# Side-chain swaps in an antibody against the exodeoxyribonuclease 7 small subunit

A lysine sits between acidic and hydrophobic patches on a helix of the target, the exodeoxyribonuclease 7 small subunit from Alphaproteobacteria. The binder is an antibody Fv. All structures and outcomes here come from computation, not from measured binding.

Target: MNENKKKDISFEEAMKDLEKIVEELNNGDLDLEKAINAYEKGVVLKNICEEKLKNAKERVEKIKPDDLEKV

Starting design: VH: QVQLVQSGAEVKKPGASVKVSCKASGYTSTVYYIHWVRQAPGQGLEWMGTINSLADDTNYAQKFQGRVSMTRDTSTSTVYMELSSLRYEDTAVYYCARQDLDLDSDDFSKTLRYLKYWGQGTLVTVSS VL: QSVLTQPASVSGSPGQSITISCTGTSSDVRLINYISWYQQHPGKAPKLMIYEVSKRASGVSSRFSGSKSGNTASLTISGLQAEDEADYYCFSAAGLYIFVFGGGTKLTVL

That lysine is K41, flanked by E40 on one side and V44, L45 and I48 on the other. Binder residues are marked HC (heavy chain) or LC (light chain), and unmarked residues are the target's. Numbering is sequential along each chain. Each candidate is compared with the baseline, the best design so far, and its swaps are kept only if it does better.

## 1. HC S109T + HC T111S

HC S109T + HC T111S makes predicted binding weaker. In CDR-H3, HC S109 only grazes N37, and HC T111 has no stable contact. The swaps merely add one methyl group and remove another, yet the candidate cannot be placed reliably on the target. The contacts do not explain why.

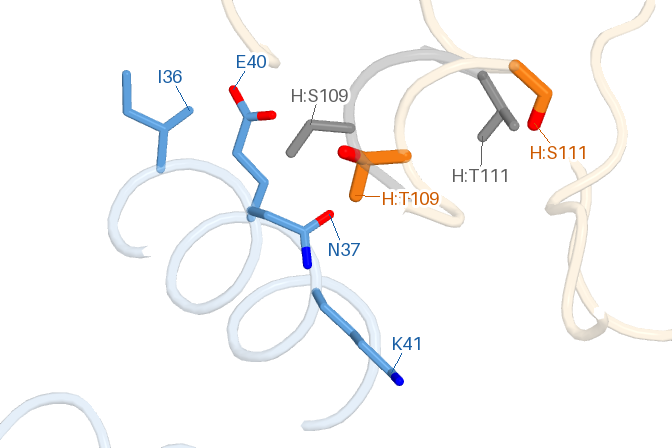
HC S109T + HC T111S laid onto the baseline pose near N37 and K41, with old side chains gray, new ones orange and target residues blue. In every panel, a dashed line is a polar contact in that particular model; some don't hold up in repeat predictions, and the text doesn't count them.

## 2. HC A55L + LC Y34V

Of the baseline and the HC A55L + LC Y34V candidate, the better predicted binder is the baseline. HC A55 in CDR-H2 rests against N47 and I48, while LC Y34 in CDR-L1 brushes E33. No dependable pose emerges. Leucine may crowd the helix, or valine may fall short of it.

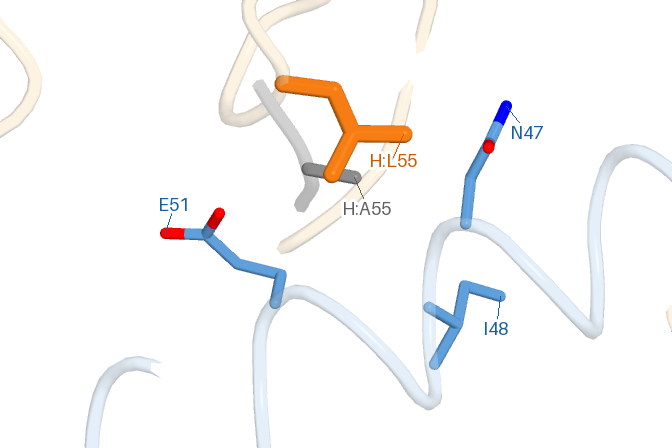
HC A55L with N47, I48 and E51.

## 3. HC A55D + HC L103V

Predicted binding, given HC A55D + HC L103V, drops sharply, and the pose becomes uncertain. Aspartate would bring charge next to I48 and the acidic E51. Valine shortens HC L103, the CDR-H3 side chain covering V44 and L45. Either could spoil the fit to this hydrophobic patch.

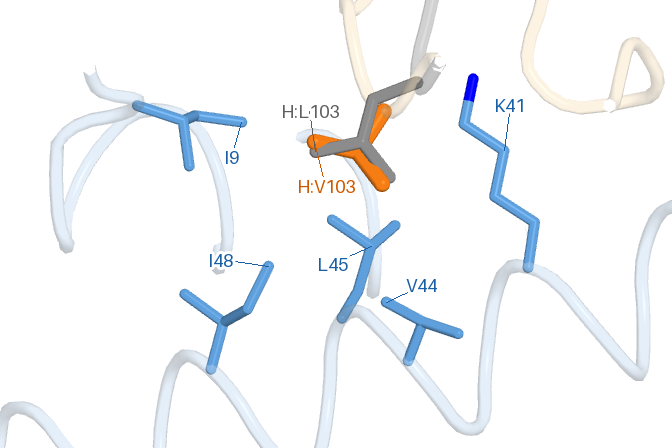
HC L103V with K41, V44, L45 and I48.

## 4. HC S29F + HC S109G

HC S29F + HC S109G makes predicted binding much weaker. HC S29 in CDR-H1 hydrogen-bonds to the K6 backbone, which the phenylalanine side chain cannot do. Glycine removes the side chain near N37 and may loosen CDR-H3. With no credible pose, both explanations are tentative.

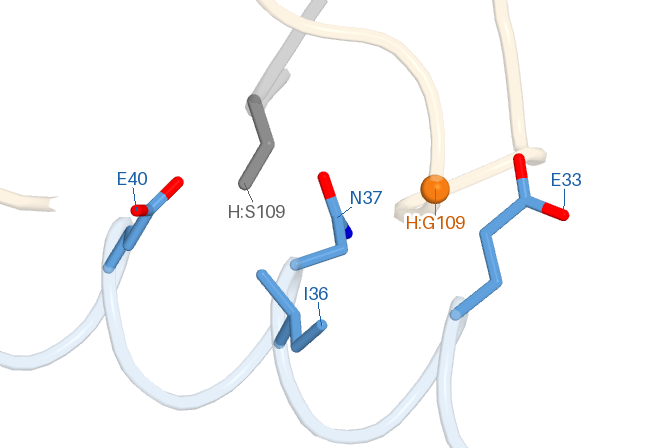
HC S109G laid onto the baseline pose near I36, N37 and E40.

## 5. HC T30N + HC L103A

Between the baseline and HC T30N + HC L103A, the prediction favors the baseline. HC T30 in CDR-H1 only skims K6, whereas HC L103 lies against V44 and L45. The candidate's placement is unreliable, but the loss of hydrophobic bulk at HC 103 is a plausible cause, as in candidate 3.

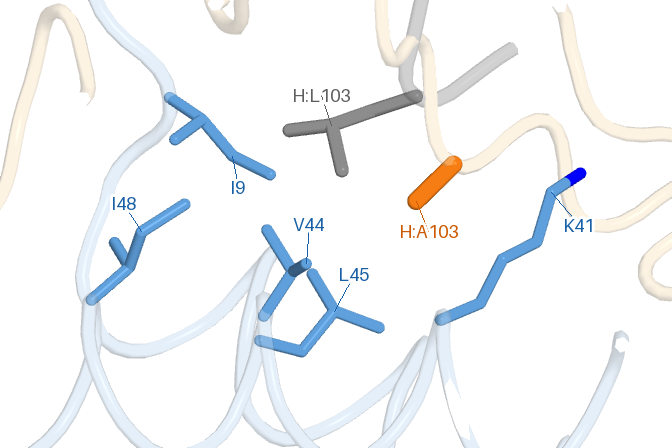
HC L103A with V44, L45 and I48.

## 6. HC F108E + HC R113H

With HC F108E + HC R113H, predicted binding drops. In CDR-H3, HC F108 leans on K41 and hydrogen-bonds through its backbone to N37, while HC R113 forms a salt bridge with E40. No clear pose results. Glutamate gives up the ring, and histidine, short and mostly neutral, probably cannot replace the arginine.

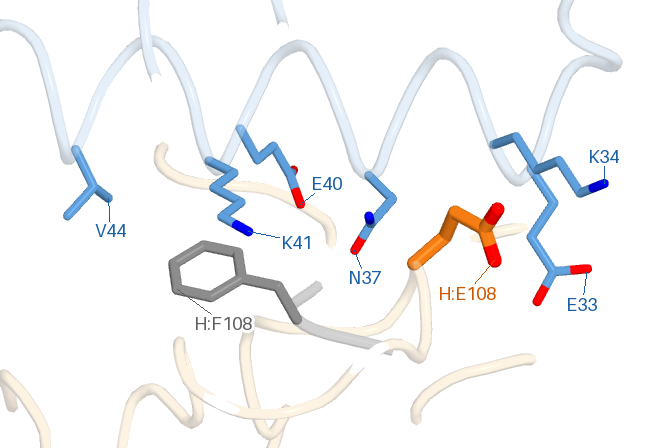
HC F108E laid onto the baseline pose near N37, E40 and K41.

## 7. HC N52Y + HC L101H

HC N52Y + HC L101H is predicted to weaken binding. HC N52 in CDR-H2 and HC L101 in CDR-H3 both make glancing contact with V44. The candidate has no trustworthy pose. Rings bearing polar groups may be a poor match for this small nonpolar surface.

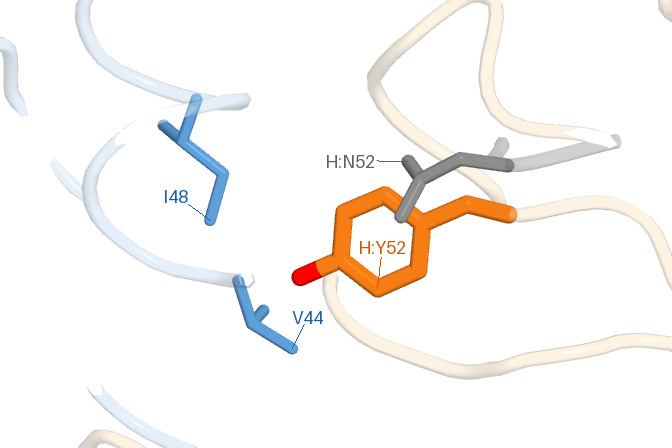
HC N52Y with V44 and I48.

## 8. HC L103F + HC L112D

Of the baseline and HC L103F + HC L112D, the better predicted binder is the candidate. HC F103 keeps the leucine's contacts with V44 and L45 and extends to K41. HC 112, also in CDR-H3, has no consistent contact before or after.

Elsewhere, HC L54 settles against I48, HC L101 against V44 and HC F108 against D17, although the HC F108 backbone releases N37. Broader coverage by the ring is a likely reason for the gain, but neither swap is tested alone. Both are carried forward.

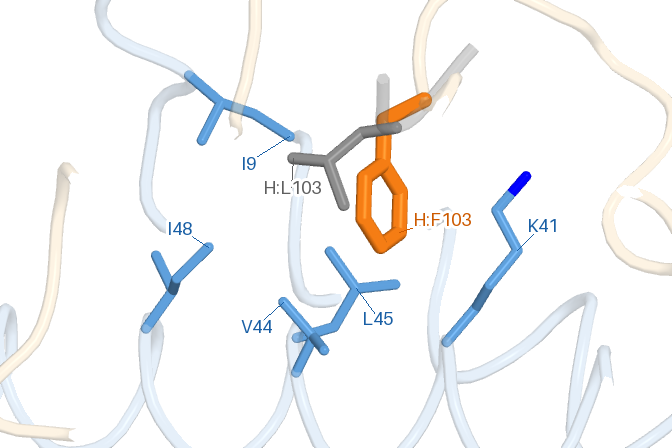
HC L103F with K41, V44 and L45.

## 9. HC V31I

Predicted binding, given HC V31I, rises. Both side chains at this CDR-H1 position contact I9 and I48, so the extra carbon probably fills the space between them better. The HC L101 and HC D107 backbones gain hydrogen bonds to K41, while the LC R30 salt bridge to E40 and the LC Y34 hydrogen bond to N37 disappear. HC I31 joins the baseline.

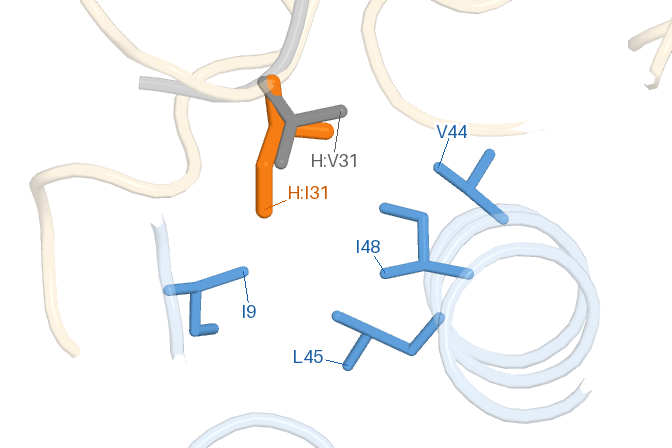
HC V31I with I9 and I48.

## 10. LC Y34F

LC Y34F makes predicted binding weaker. The ring still meets E33, but its hydrogen bond to that residue goes with the hydroxyl. The HC L101 and HC D107 backbones also lose K41, although LC R30 regains E40. This single swap suggests that the hydroxyl helps anchor the light chain.

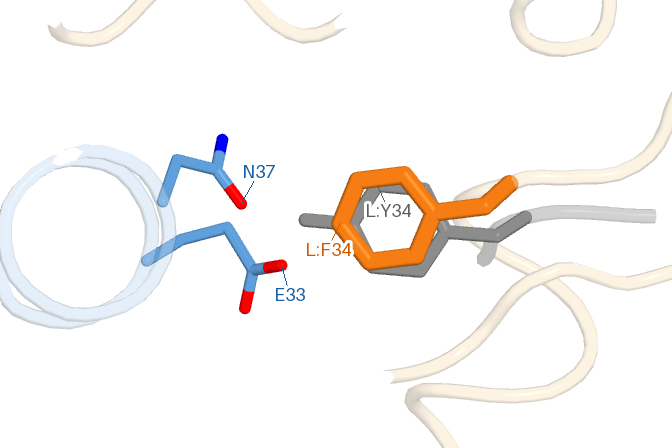
LC Y34F with E33 and N37.

## 11. HC Q99R + HC S109T

Compared with HC Q99R + HC S109T, the baseline is by far the better predicted binder. In CDR-H3, HC R99 forms a salt bridge with E40 where glutamine had no lasting contact. HC T109 keeps the serine's contacts with K34 and N37 and adds L30.

However, HC Y27 loses K6, HC A55 loses E51 and HC D57 loses close contact with N47. Local gains may come at the expense of the overall fit, though the contacts do not explain so large a drop.

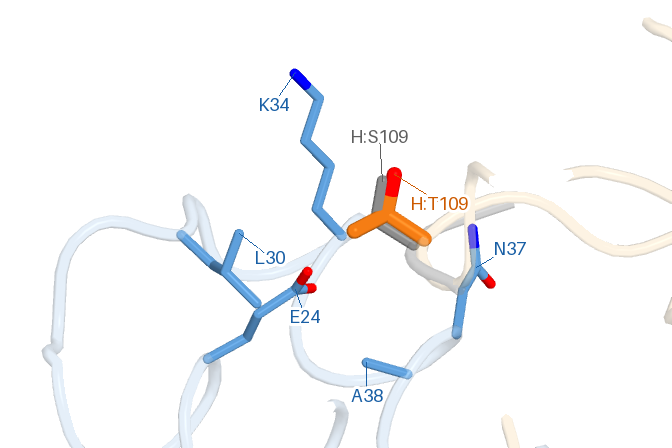
HC S109T with L30, K34 and N37.

## 12. LC Y34F + LC F99G

Under LC Y34F + LC F99G, predicted binding drops. The hydrogen bond to E33 again disappears, and LC 99 in CDR-L3 stays out of regular contact. HC D112 gains a salt bridge with K41, but HC D104 loses its own with K6. Since LC Y34F is unfavorable alone, the glycine need not be responsible.

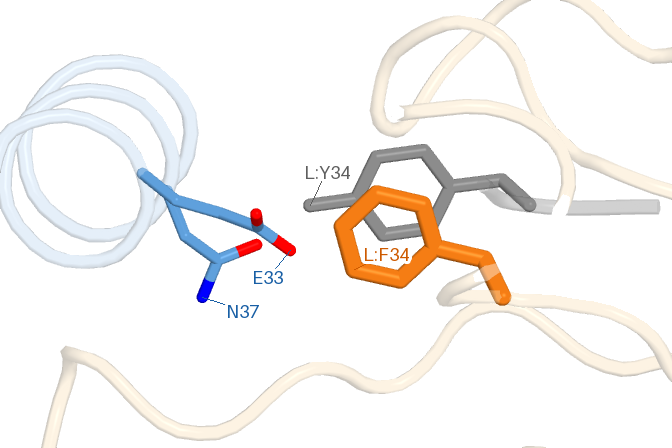
LC Y34F with E33 and N37.

## 13. HC I31T + HC T111S

HC I31T + HC T111S weakens predicted binding. HC T31 hardly reaches I9 and I48, which isoleucine contacts firmly. HC T111 lies against N37 and K41 in this baseline, whereas serine only brushes N37. Both swaps remove nonpolar surface, and the result fits a preference for hydrophobic bulk at HC 31.

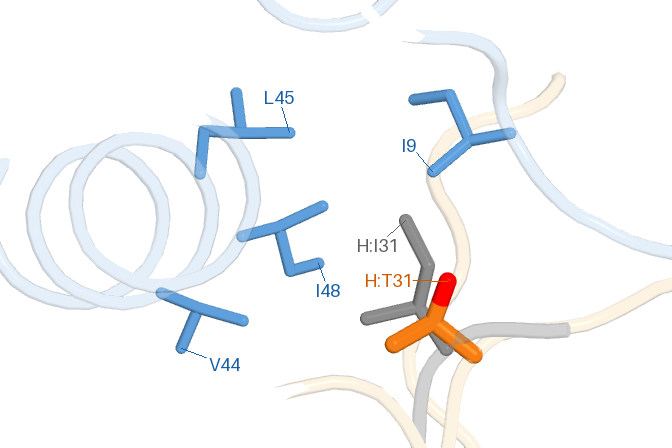
HC I31T with I9 and I48.

## 14. HC L54D + HC A55G

Of the baseline and HC L54D + HC A55G, the baseline is expected to bind much better. HC D54 in CDR-H2 still touches I48, but puts negative charge near D8. Glycine gives up the alanine's fit against N47, I48 and E51, keeping only a trace of contact with E51. The framework residue HC R72 also loses its salt bridge with E51. Repulsion and lost packing probably both contribute.

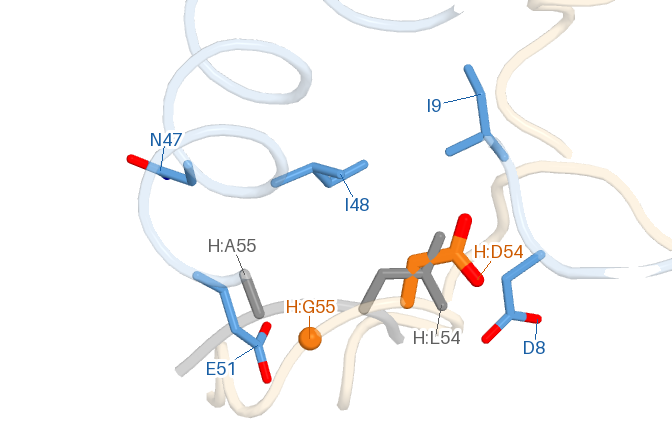
HC L54D + HC A55G with D8, N47, I48 and E51.

## 15. HC D107E + LC N33L

Predicted binding, given HC D107E + LC N33L, falls. LC L33 in CDR-L1 gains a contact with E33 that asparagine lacks. In CDR-H3, however, HC E107 loses the aspartate's backbone hydrogen bond to K41, and HC L101 and HC T111 also release that lysine. Keeping the charge may not be enough to keep the loop's shape.

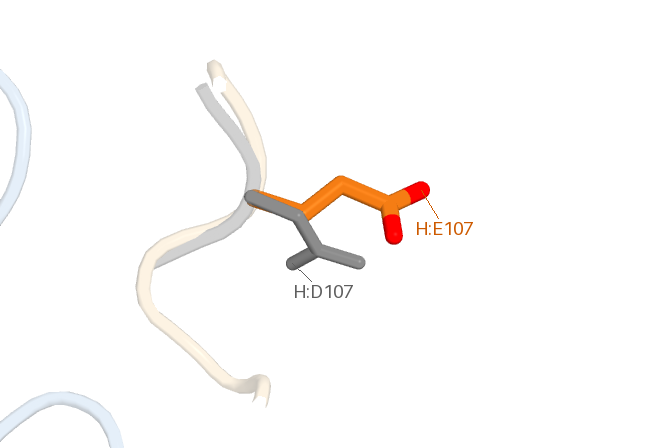
Close-up of HC D107E, with no target residue near enough to draw.

## 16. HC N52L + HC D57L

HC N52L + HC D57L makes predicted binding stronger. HC L52 sits against V44, which asparagine only grazes. HC L57, also in CDR-H2, stays against N47 without the aspartate's hydrogen bond. HC F108 gains contact with K41 and LC Y34 bonds to N37, while HC A55 leaves I48 and the HC D56 and HC L101 backbones lose bonds to E51 and K41.

Nonpolar packing appears to outweigh these losses, perhaps because leucine is cheaper to bury than a polar group. The swaps are carried forward together, their separate effects unknown.

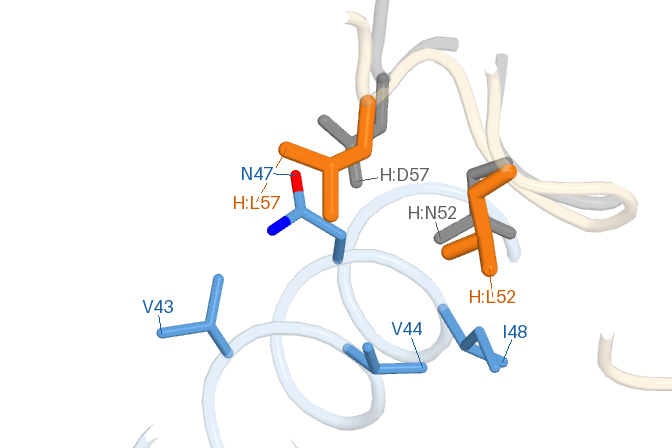
HC N52L + HC D57L with V43, V44, N47 and I48.

## 17. HC Y27R + HC F108Y

Between the baseline and HC Y27R + HC F108Y, the prediction favors the baseline. HC Y27 in CDR-H1 lies along N4, K5 and K6, whereas arginine only skims E3 and N4. Its charge may suit this lysine-rich loop poorly. HC Y108 keeps I21 and K41 but leaves D17 and K20, reaching L30, K34 and A38 and hydrogen-bonding to E24 and, through its backbone, N37. These additions do not yield a net gain.

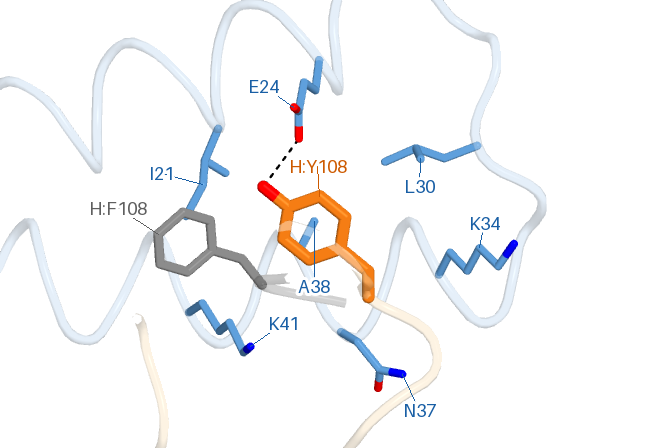
HC F108Y with I21, E24, K34 and K41, the old binder laid onto the new pose.

## 18. HC L101N + LC Y34I

With HC L101N + LC Y34I, predicted binding drops steeply. HC N101 trades nonpolar contact with V44 for a hydrogen bond to K41. LC I34 loses the tyrosine's packing with E33 and its hydrogen bonds to E33 and N37. The HC D104 salt bridge with K6 also breaks. Losses at such separate points probably outweigh the new bond.

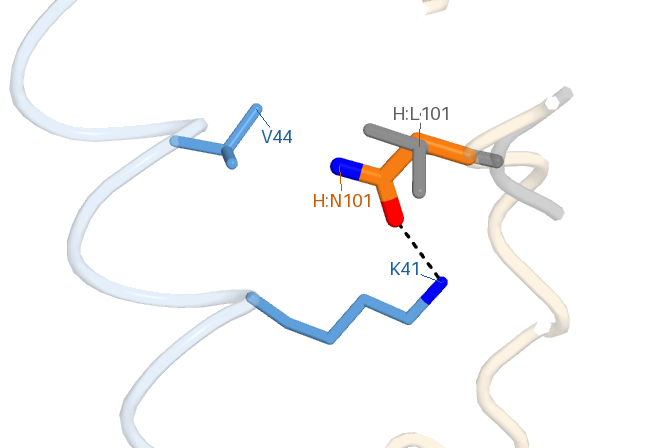
HC L101N with K41 and V44.

## The final design

The best design is candidate 16, carrying HC V31I + HC N52L + HC D57L + HC L103F + HC L112D. It is predicted to bind far better than the starting design, with moderate confidence in the modelled interface.

Final design: VH: QVQLVQSGAEVKKPGASVKVSCKASGYTSTIYYIHWVRQAPGQGLEWMGTILSLADLTNYAQKFQGRVSMTRDTSTSTVYMELSSLRYEDTAVYYCARQDLDFDSDDFSKTDRYLKYWGQGTLVTVSS VL: QSVLTQPASVSGSPGQSITISCTGTSSDVRLINYISWYQQHPGKAPKLMIYEVSKRASGVSSRFSGSKSGNTASLTISGLQAEDEADYYCFSAAGLYIFVFGGGTKLTVL

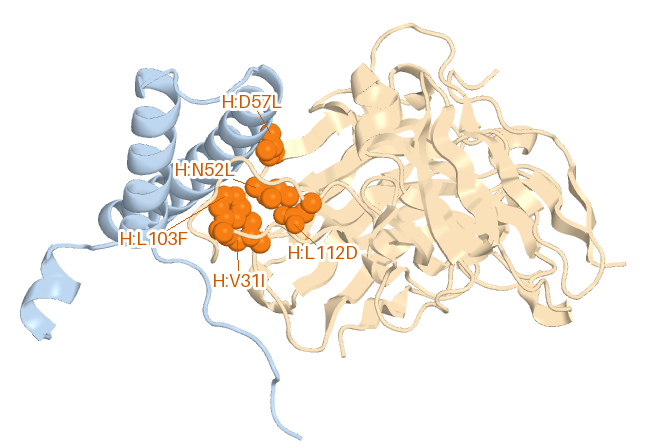
The final complex, with the target pale blue, the binder pale orange and side chains that differ from the start as orange spheres.

## What the target wants from a binder

The predictions favor hydrophobic coverage of I9, V44, L45 and I48, using isoleucine at HC 31, phenylalanine at HC 103 and leucines at HC 52, 54 and 101. HC L57 and the small HC A55 lie against N47. Among these positions, only HC 31 is tested alone.

Around that patch, the favored model holds K41 with HC D112, CDR-H3 backbone hydrogen bonds and the rings of HC F103 and HC F108. Salt bridges join HC R113 to E40, HC R72 to E51, HC D104 to K6, HC D106 to K20 and LC R30 to E33. HC Y27 lines the N-terminal loop, and LC 34 favors tyrosine, whose hydroxyl reaches E33 and N37.

The predictions disfavor smaller or polar replacements over the hydrophobic patch, added negative charge near D8 or E51, and removal of the LC Y34 hydroxyl. They also discourage adding a salt bridge or hydrogen bond at the cost of established contacts elsewhere.